# Mutating a nanobody against a LuxR-type regulator

The target was a LuxR C-terminal-related transcriptional regulator from Nocardiaceae, possibly a single domain of it.

Target sequence: MRLSDREIEILRMWLMTESKAEVAACLHVTVATVSTHIARIREKYTRVGRPAPTKTALLVRALQDGVITIDEL

Starting nanobody: QVQLVESGGGLVQAGGSLRLSCAASGLTGPTILVGWFRQAPGKEREFVAAIIGEDHPKYADSVKGRFTISRDNSKNTQYLQMNSLKPEDTAVYYCAALVADPYDDDKWYNYWGQGTQVTVSS

Predicted complex (target, then binder):
Amino acid sequence: MRLSDREIEILRMWLMTESKAEVAACLHVTVATVSTHIARIREKYTRVGRPAPTKTALLVRALQDGVITIDEL
Amino acid sequence: QVQLVESGGGLVQAGGSLRLSCAASGLTGPTILVGWFRQAPGKEREFVAAIIGEDHPKYADSVKGRFTISRDNSKNTQYLQMNSLKPEDTAVYYCAALVADPYDDDKWYNYWGQGTQVTVSS
């Protein structure tokens, strides 16, 4: 399973901030667009048998995959 | 009240081994990771090893192949087996845990032990 550079950017930003609104503002898109990207990222994880139904589960996956490092938390 | 208590530190000759333990109490939610950091005098604290999620170990490059992290969930205890120790491994070793809030998916909490000294003489 591979995330695009854009998906990695969105995921990192969301995991390191409080809100999708902040992510949307930084990327110059809508909150709905951010939500759509997060849903697609979750779908990719589900397709490879690594479901991430919660933000905490996504954090676990991101840490395991090196998308975010333990030092950054 | 969450507490992490390290043990097993000490003085050892280069090439020797030590096993660190970290006992956790008062955990209120699922564990995102458990792990170890270390800080040598005059240096910044650095990552050593962690288990991410249920069973995904990660290691700093400097310890890979020499250190092994493990966990016994029945005792809420994690272990760091340190083999082939070098003087460069001399540091205070801190146990750490990242714990999810049991009710709020958007919240997680960092907990740290008080540290245990490891000194490797040449």

The site was mostly helical, with the target's hydrophobic Leu59, Val60, Leu63 and Ile70 alongside its polar Thr54, Lys55, Thr56 and Gln64. Numbering is sequential along each chain, not by an antibody scheme.

All structures and outcomes here came from computation, and none was measured. Each candidate was made from the best design so far, called the parent, and compared with it.

## 1. I52A and D105Y

Ile52 in CDR2 lay against target Val60, Leu63, Gln64 and Ile70, while Asp105 in CDR3 touched target Thr54 and hydrogen-bonded to Lys55 and Thr56. Predicted affinity hardly changed, so the parent stayed. Both new residues lost side-chain contacts but kept backbone hydrogen bonds, which may explain the tolerance.

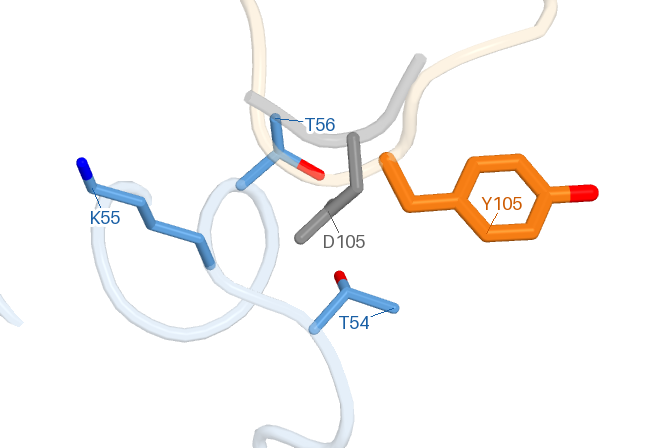
D105Y beside target Thr54, Lys55 and Thr56, with the old side chain gray, the new one orange and target residues blue. Here and below, any dashes link polar atoms that lie close in one sampled model; some don't hold up in repeat predictions, and the text doesn't count them.

## 2. K58L

Lys58 in CDR2 rested on target Gln64. The candidate ranked level with the parent. Leucine only grazed target Leu63, suggesting that the lysine's contact mattered little in this background.

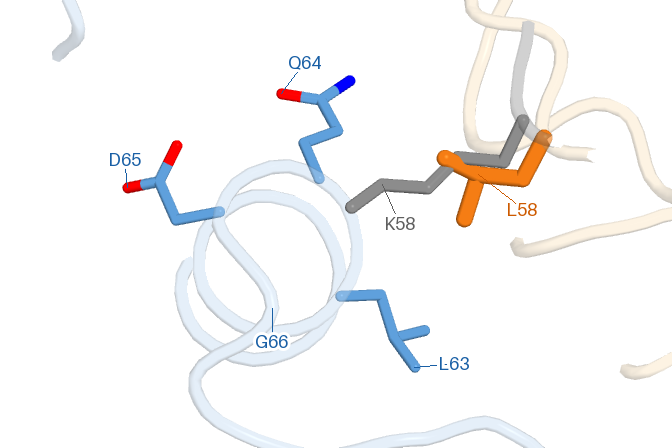
K58L near target Leu63 and Gln64.

## 3. L33F and W108T

Leu33 in CDR1 touched target Ile70, and Trp108 in CDR3 covered target Lys55 and Leu59. The calculation had no preference between candidate and parent. Phenylalanine kept the Ile70 contact, while threonine made no lasting one. Either the tryptophan was dispensable or the mutations offset each other.

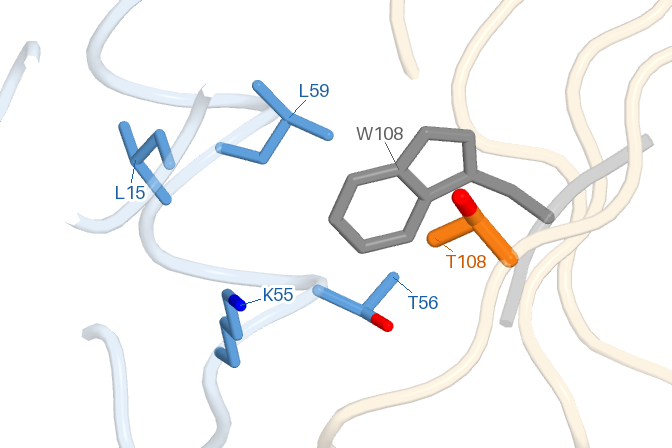
W108T with target Lys55, Thr56 and Leu59.

## 4. K58S and D106Y

The binder's Lys58 met target Gln64, and its Asp106 just brushed target Lys55. Predicted binding stayed about the same. Serine lost contact, while tyrosine reached target Trp14 and Lys55, so a gain may have balanced a loss.

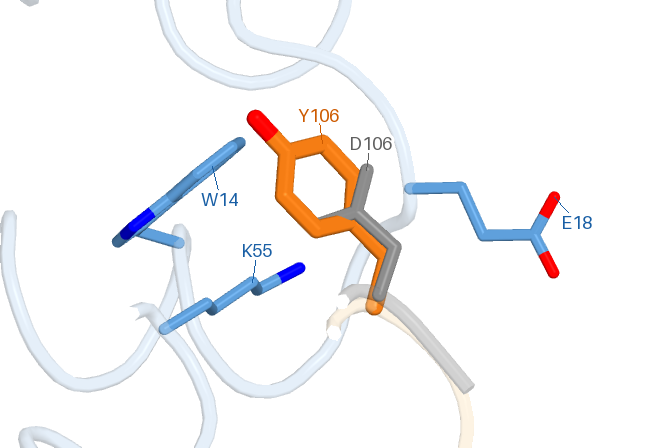
D106Y with target Trp14, Glu18 and Lys55.

## 5. G53Q and W108L

Gly53 in CDR2 scarcely reached target Val60 and Gln64, whereas binder Trp108 sat on target Lys55 and Leu59. This pair ranked far lower. No reliable pose emerged, so contacts cannot explain the drop or assign it to either mutation.

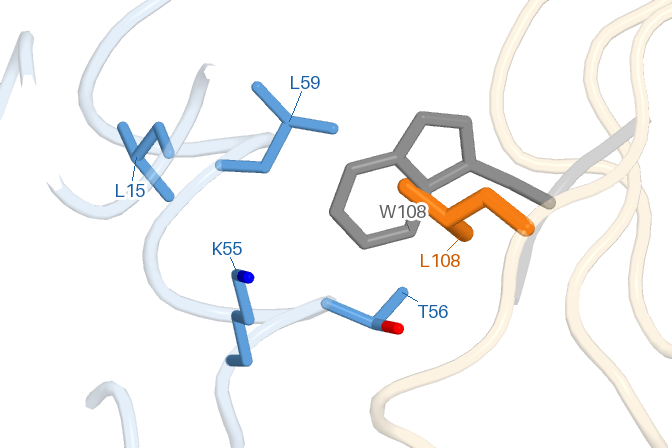
W108L with target Lys55, Thr56 and Leu59.

## 6. I52K and H56E

Binder Ile52 occupied the patch around target Val60 and Leu63, and binder His56 hydrogen-bonded to the backbone of target Gln64. Together the mutations were predicted to weaken binding. Lysine bonded to the backbone of target Leu63 but gave up Val60 and Ile70, and glutamate found no steady partner. Charges may be poorly suited to this largely nonpolar patch.

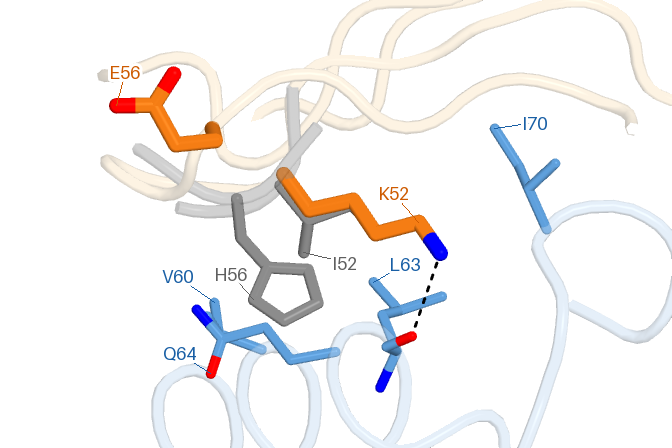
I52K and H56E facing target Val60, Leu63, Gln64 and Ile70.

## 7. H56S and W108N

The binder's His56 engaged target Gln64, and its Trp108 touched target Lys55 and Leu59. Replacing both rings left the ranking essentially unchanged. Serine lost contact, but asparagine hydrogen-bonded to target Thr56, perhaps making up for some lost packing.

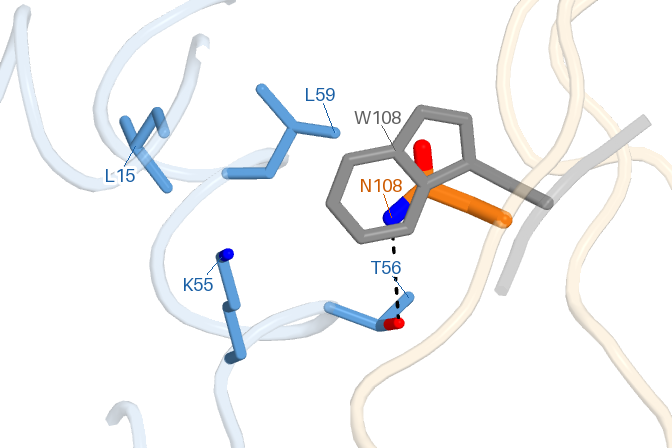
W108N near target Lys55, Thr56 and Leu59.

## 8. D105W

Binder Asp105 touched target Thr54 and formed hydrogen bonds with Lys55 and Thr56. Tryptophan was neither favored nor disfavored by the calculation. It still met Thr54 and bonded to Thr56 through its backbone. As with tyrosine earlier, the main chain seemed to matter more than the carboxylate.

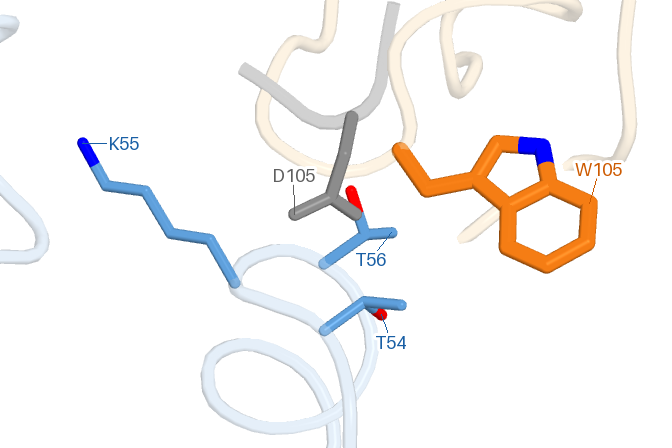
D105W beside target Thr54, Lys55 and Thr56.

## 9. I32L and D106Y

Ile32 in CDR1 contacted target Thr56 and Leu59, and binder Asp106 skimmed target Lys55. Predicted affinity was similar, leaving the starting nanobody as the parent. Leucine shifted to target Val60, and tyrosine again reached target Trp14 and Lys55. Packing lost in CDR2 may have canceled any benefit.

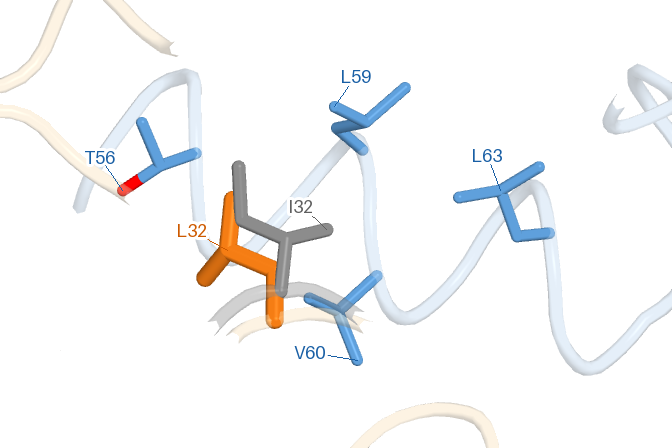
I32L among target Thr56, Leu59, Val60 and Leu63.

## 10. I52V and H56F

Binder Ile52 touched target Val60, Leu63, Gln64 and Ile70, while binder His56 both leaned on and hydrogen-bonded to Gln64. The candidate ranked higher and became the parent.

Valine kept its predecessor's packing except on Ile70, and phenylalanine lay against Gln64, though both positions lost their hydrogen bonds. Binder Lys58 now bonded to the backbone of target Leu63 and reached Ile70. A smaller branched residue paired with a nonpolar ring may have seated CDR2 better, but neither mutation was tested alone.

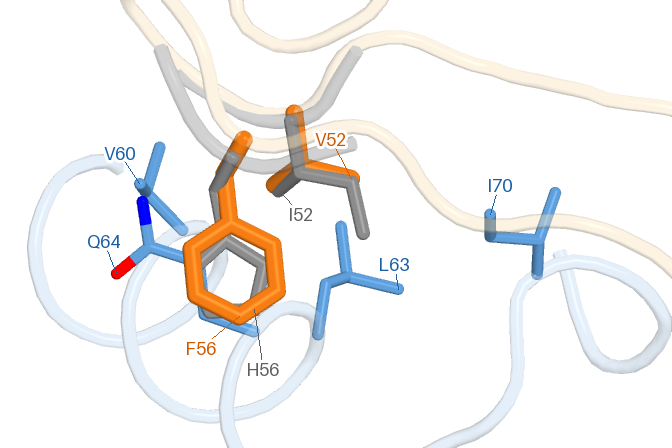
I52V and H56F with target Val60, Leu63, Gln64 and Ile70.

## 11. V52F

The new parent's Val52 sat against target Val60, Leu63 and Gln64. Phenylalanine was predicted to destabilize the complex greatly. It touched the same residues, but the binder's Leu33 and Phe47 lost target Ile70, and its Ile32 lost target Leu59. The ring was probably too bulky to fit without disturbing its neighbors.

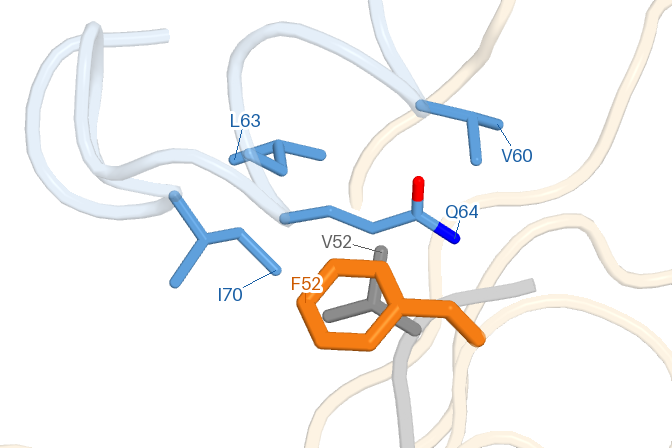
V52F with target Val60, Leu63, Gln64 and Ile70.

## 12. L98I and W108E

In CDR3, Leu98 lightly touched target Leu59 and Leu73, while Trp108 now spanned target Leu15, Lys55, Thr56 and Leu59. Predicted affinity was lower. Isoleucine only grazed Leu73, and glutamate held no contact. Since threonine and asparagine had been tolerated at 108, losing the ring is an incomplete explanation; the charge, L98I or the changed parent could have contributed.

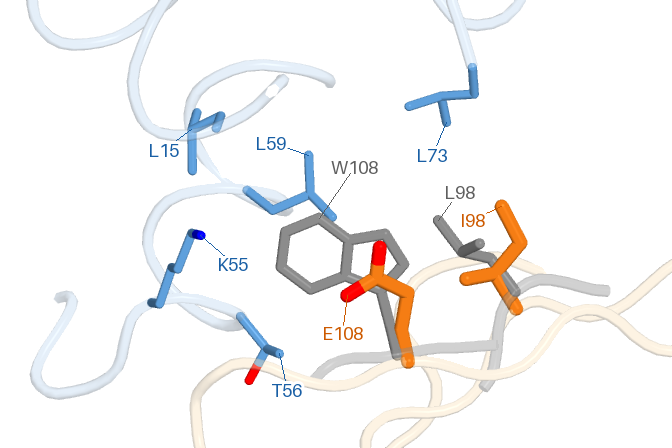
W108E and L98I with target Leu15, Lys55, Leu59 and Leu73.

## 13. L33K and D105A

Binder Leu33 contacted target Ile70, and binder Asp105 touched target Thr54 while its backbone bonded to Thr56. The calculation strongly disfavored the pair and gave no trustworthy pose. Position 105 had accepted other residues, so a charge beside Ile70 is a plausible but unproven cause.

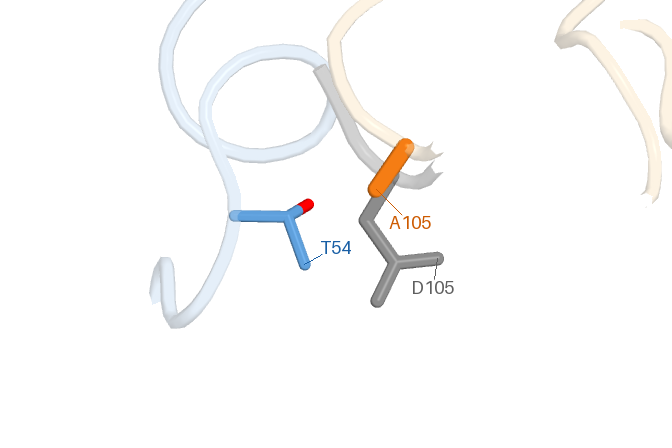
D105A near target Thr54, with the variant overlaid on the parent's pose.

## 14. D106E

Binder Asp106 made only glancing contact with target Lys55. Lengthening it had little effect on predicted binding, and the parent was kept. Glutamate reached target Trp14 and Lys55, as tyrosine had, suggesting that extra contact there was worth little.

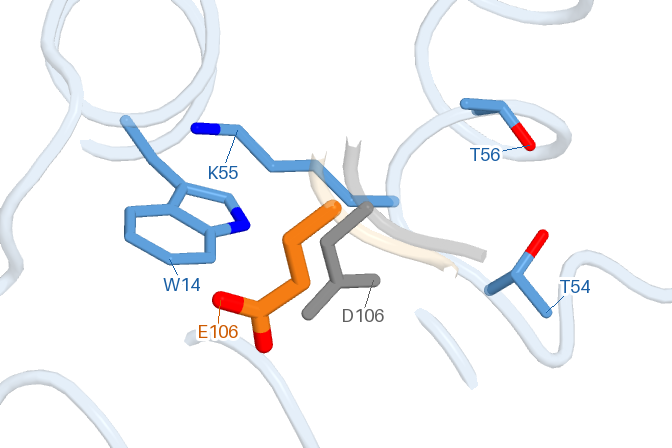
D106E with target Trp14 and Lys55.

## 15. G53V

Binder Gly53, with no side chain, hardly touched target Val60 and Gln64. Valine was predicted to strengthen binding and was carried forward.

It packed against Val60 and made a backbone hydrogen bond to Gln64, while binder Val52 let go of Val60. A compact hydrophobic group probably filled space that glycine had left open. The longer, polar glutamine had ranked very differently, although only in combination with W108L.

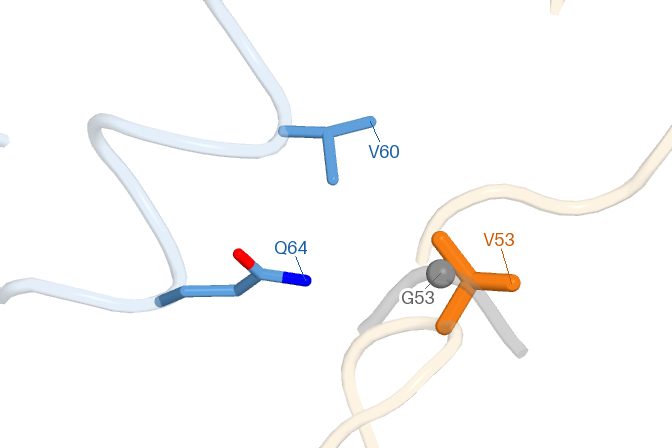
G53V beside target Val60 and Gln64.

## 16. L33W and F56Y

In this parent, Leu33 touched target Leu63 and Ile70, while binder Phe56 no longer had a steady contact. The mutations were predicted to stabilize the complex, and the candidate became the parent.

Tryptophan lay on Ile70, and tyrosine restored contact with target Gln64. The binder's Ile32 and Phe47 regained target Leu59 and Ile70, respectively, and its Glu54 hydrogen-bonded to Gln64. The larger rings may have improved the fit across the site, though their separate effects are unknown.

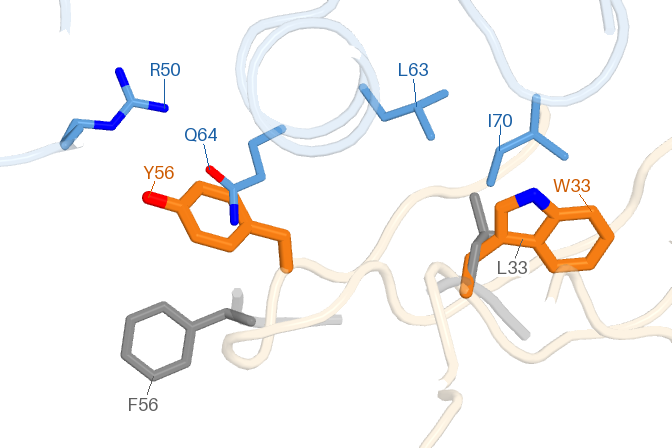
L33W and F56Y with target Arg50, Leu63, Gln64 and Ile70.

## 17. I32K and L98Y

Binder Ile32 nestled against target Thr56, Leu59 and Val60, and binder Leu98 brushed target Leu59 and Leu73. The candidate ranked far below the parent and had no dependable pose. Burying a lysine or crowding in a tyrosine could be responsible, but there were no contacts to judge by.

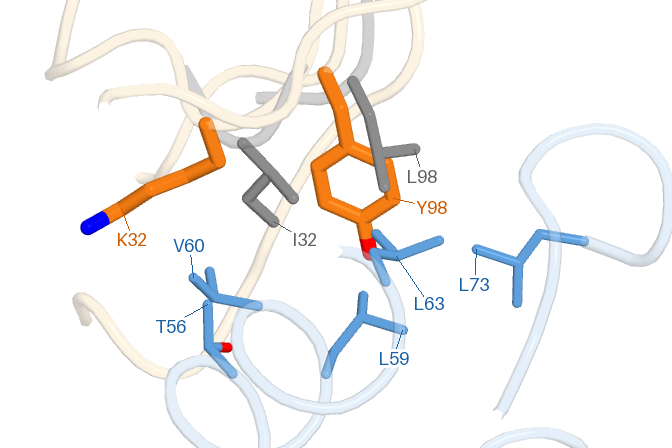
I32K and L98Y overlaid on the parent's pose, near target Thr56, Leu59, Val60 and Leu73.

## The final design and what this target wants

Candidate 16 was the best overall. It carried L33W, I52V, G53V and H56Y relative to the starting nanobody and ranked far higher, with a confidently predicted interface.

Final sequence: QVQLVESGGGLVQAGGSLRLSCAASGLTGPTIWVGWFRQAPGKEREFVAAIVVEDYPKYADSVKGRFTISRDNSKNTQYLQMNSLKPEDTAVYYCAALVADPYDDDKWYNYWGQGTQVTVSS

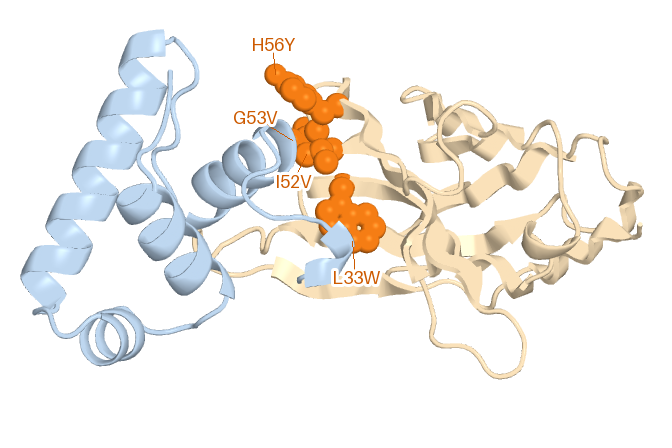
The final complex, with the target pale blue, the binder pale orange and side chains that differ from the start as orange spheres.

The predictions favor hydrophobic cover for target Leu59, Val60, Leu63 and Ile70. On the binder, that meant branched aliphatic residues at 32, 52 and 53, plus Trp33 and the framework's Phe37 and Phe47 around target Ile70. They also favor designs with an aromatic ring at binder position 56, next to target Gln64.

Polar contacts completed the modelled interface. The binder's Val53 backbone, Glu54 and Lys58 hydrogen-bonded to target Gln64, and Glu54 formed a salt bridge with target Arg61. In CDR3, the backbone at 105 held target Thr56, while Asp106 and Trp108 met target Lys55. These three positions accepted several side chains without a predicted gain.

The clearest thing to avoid is a bulky ring at binder position 52. The calculation also disfavored candidates with lysine at 32, 33 or 52, glutamate at 56 or 108, or G53Q with W108L, although all of that evidence came from paired mutations.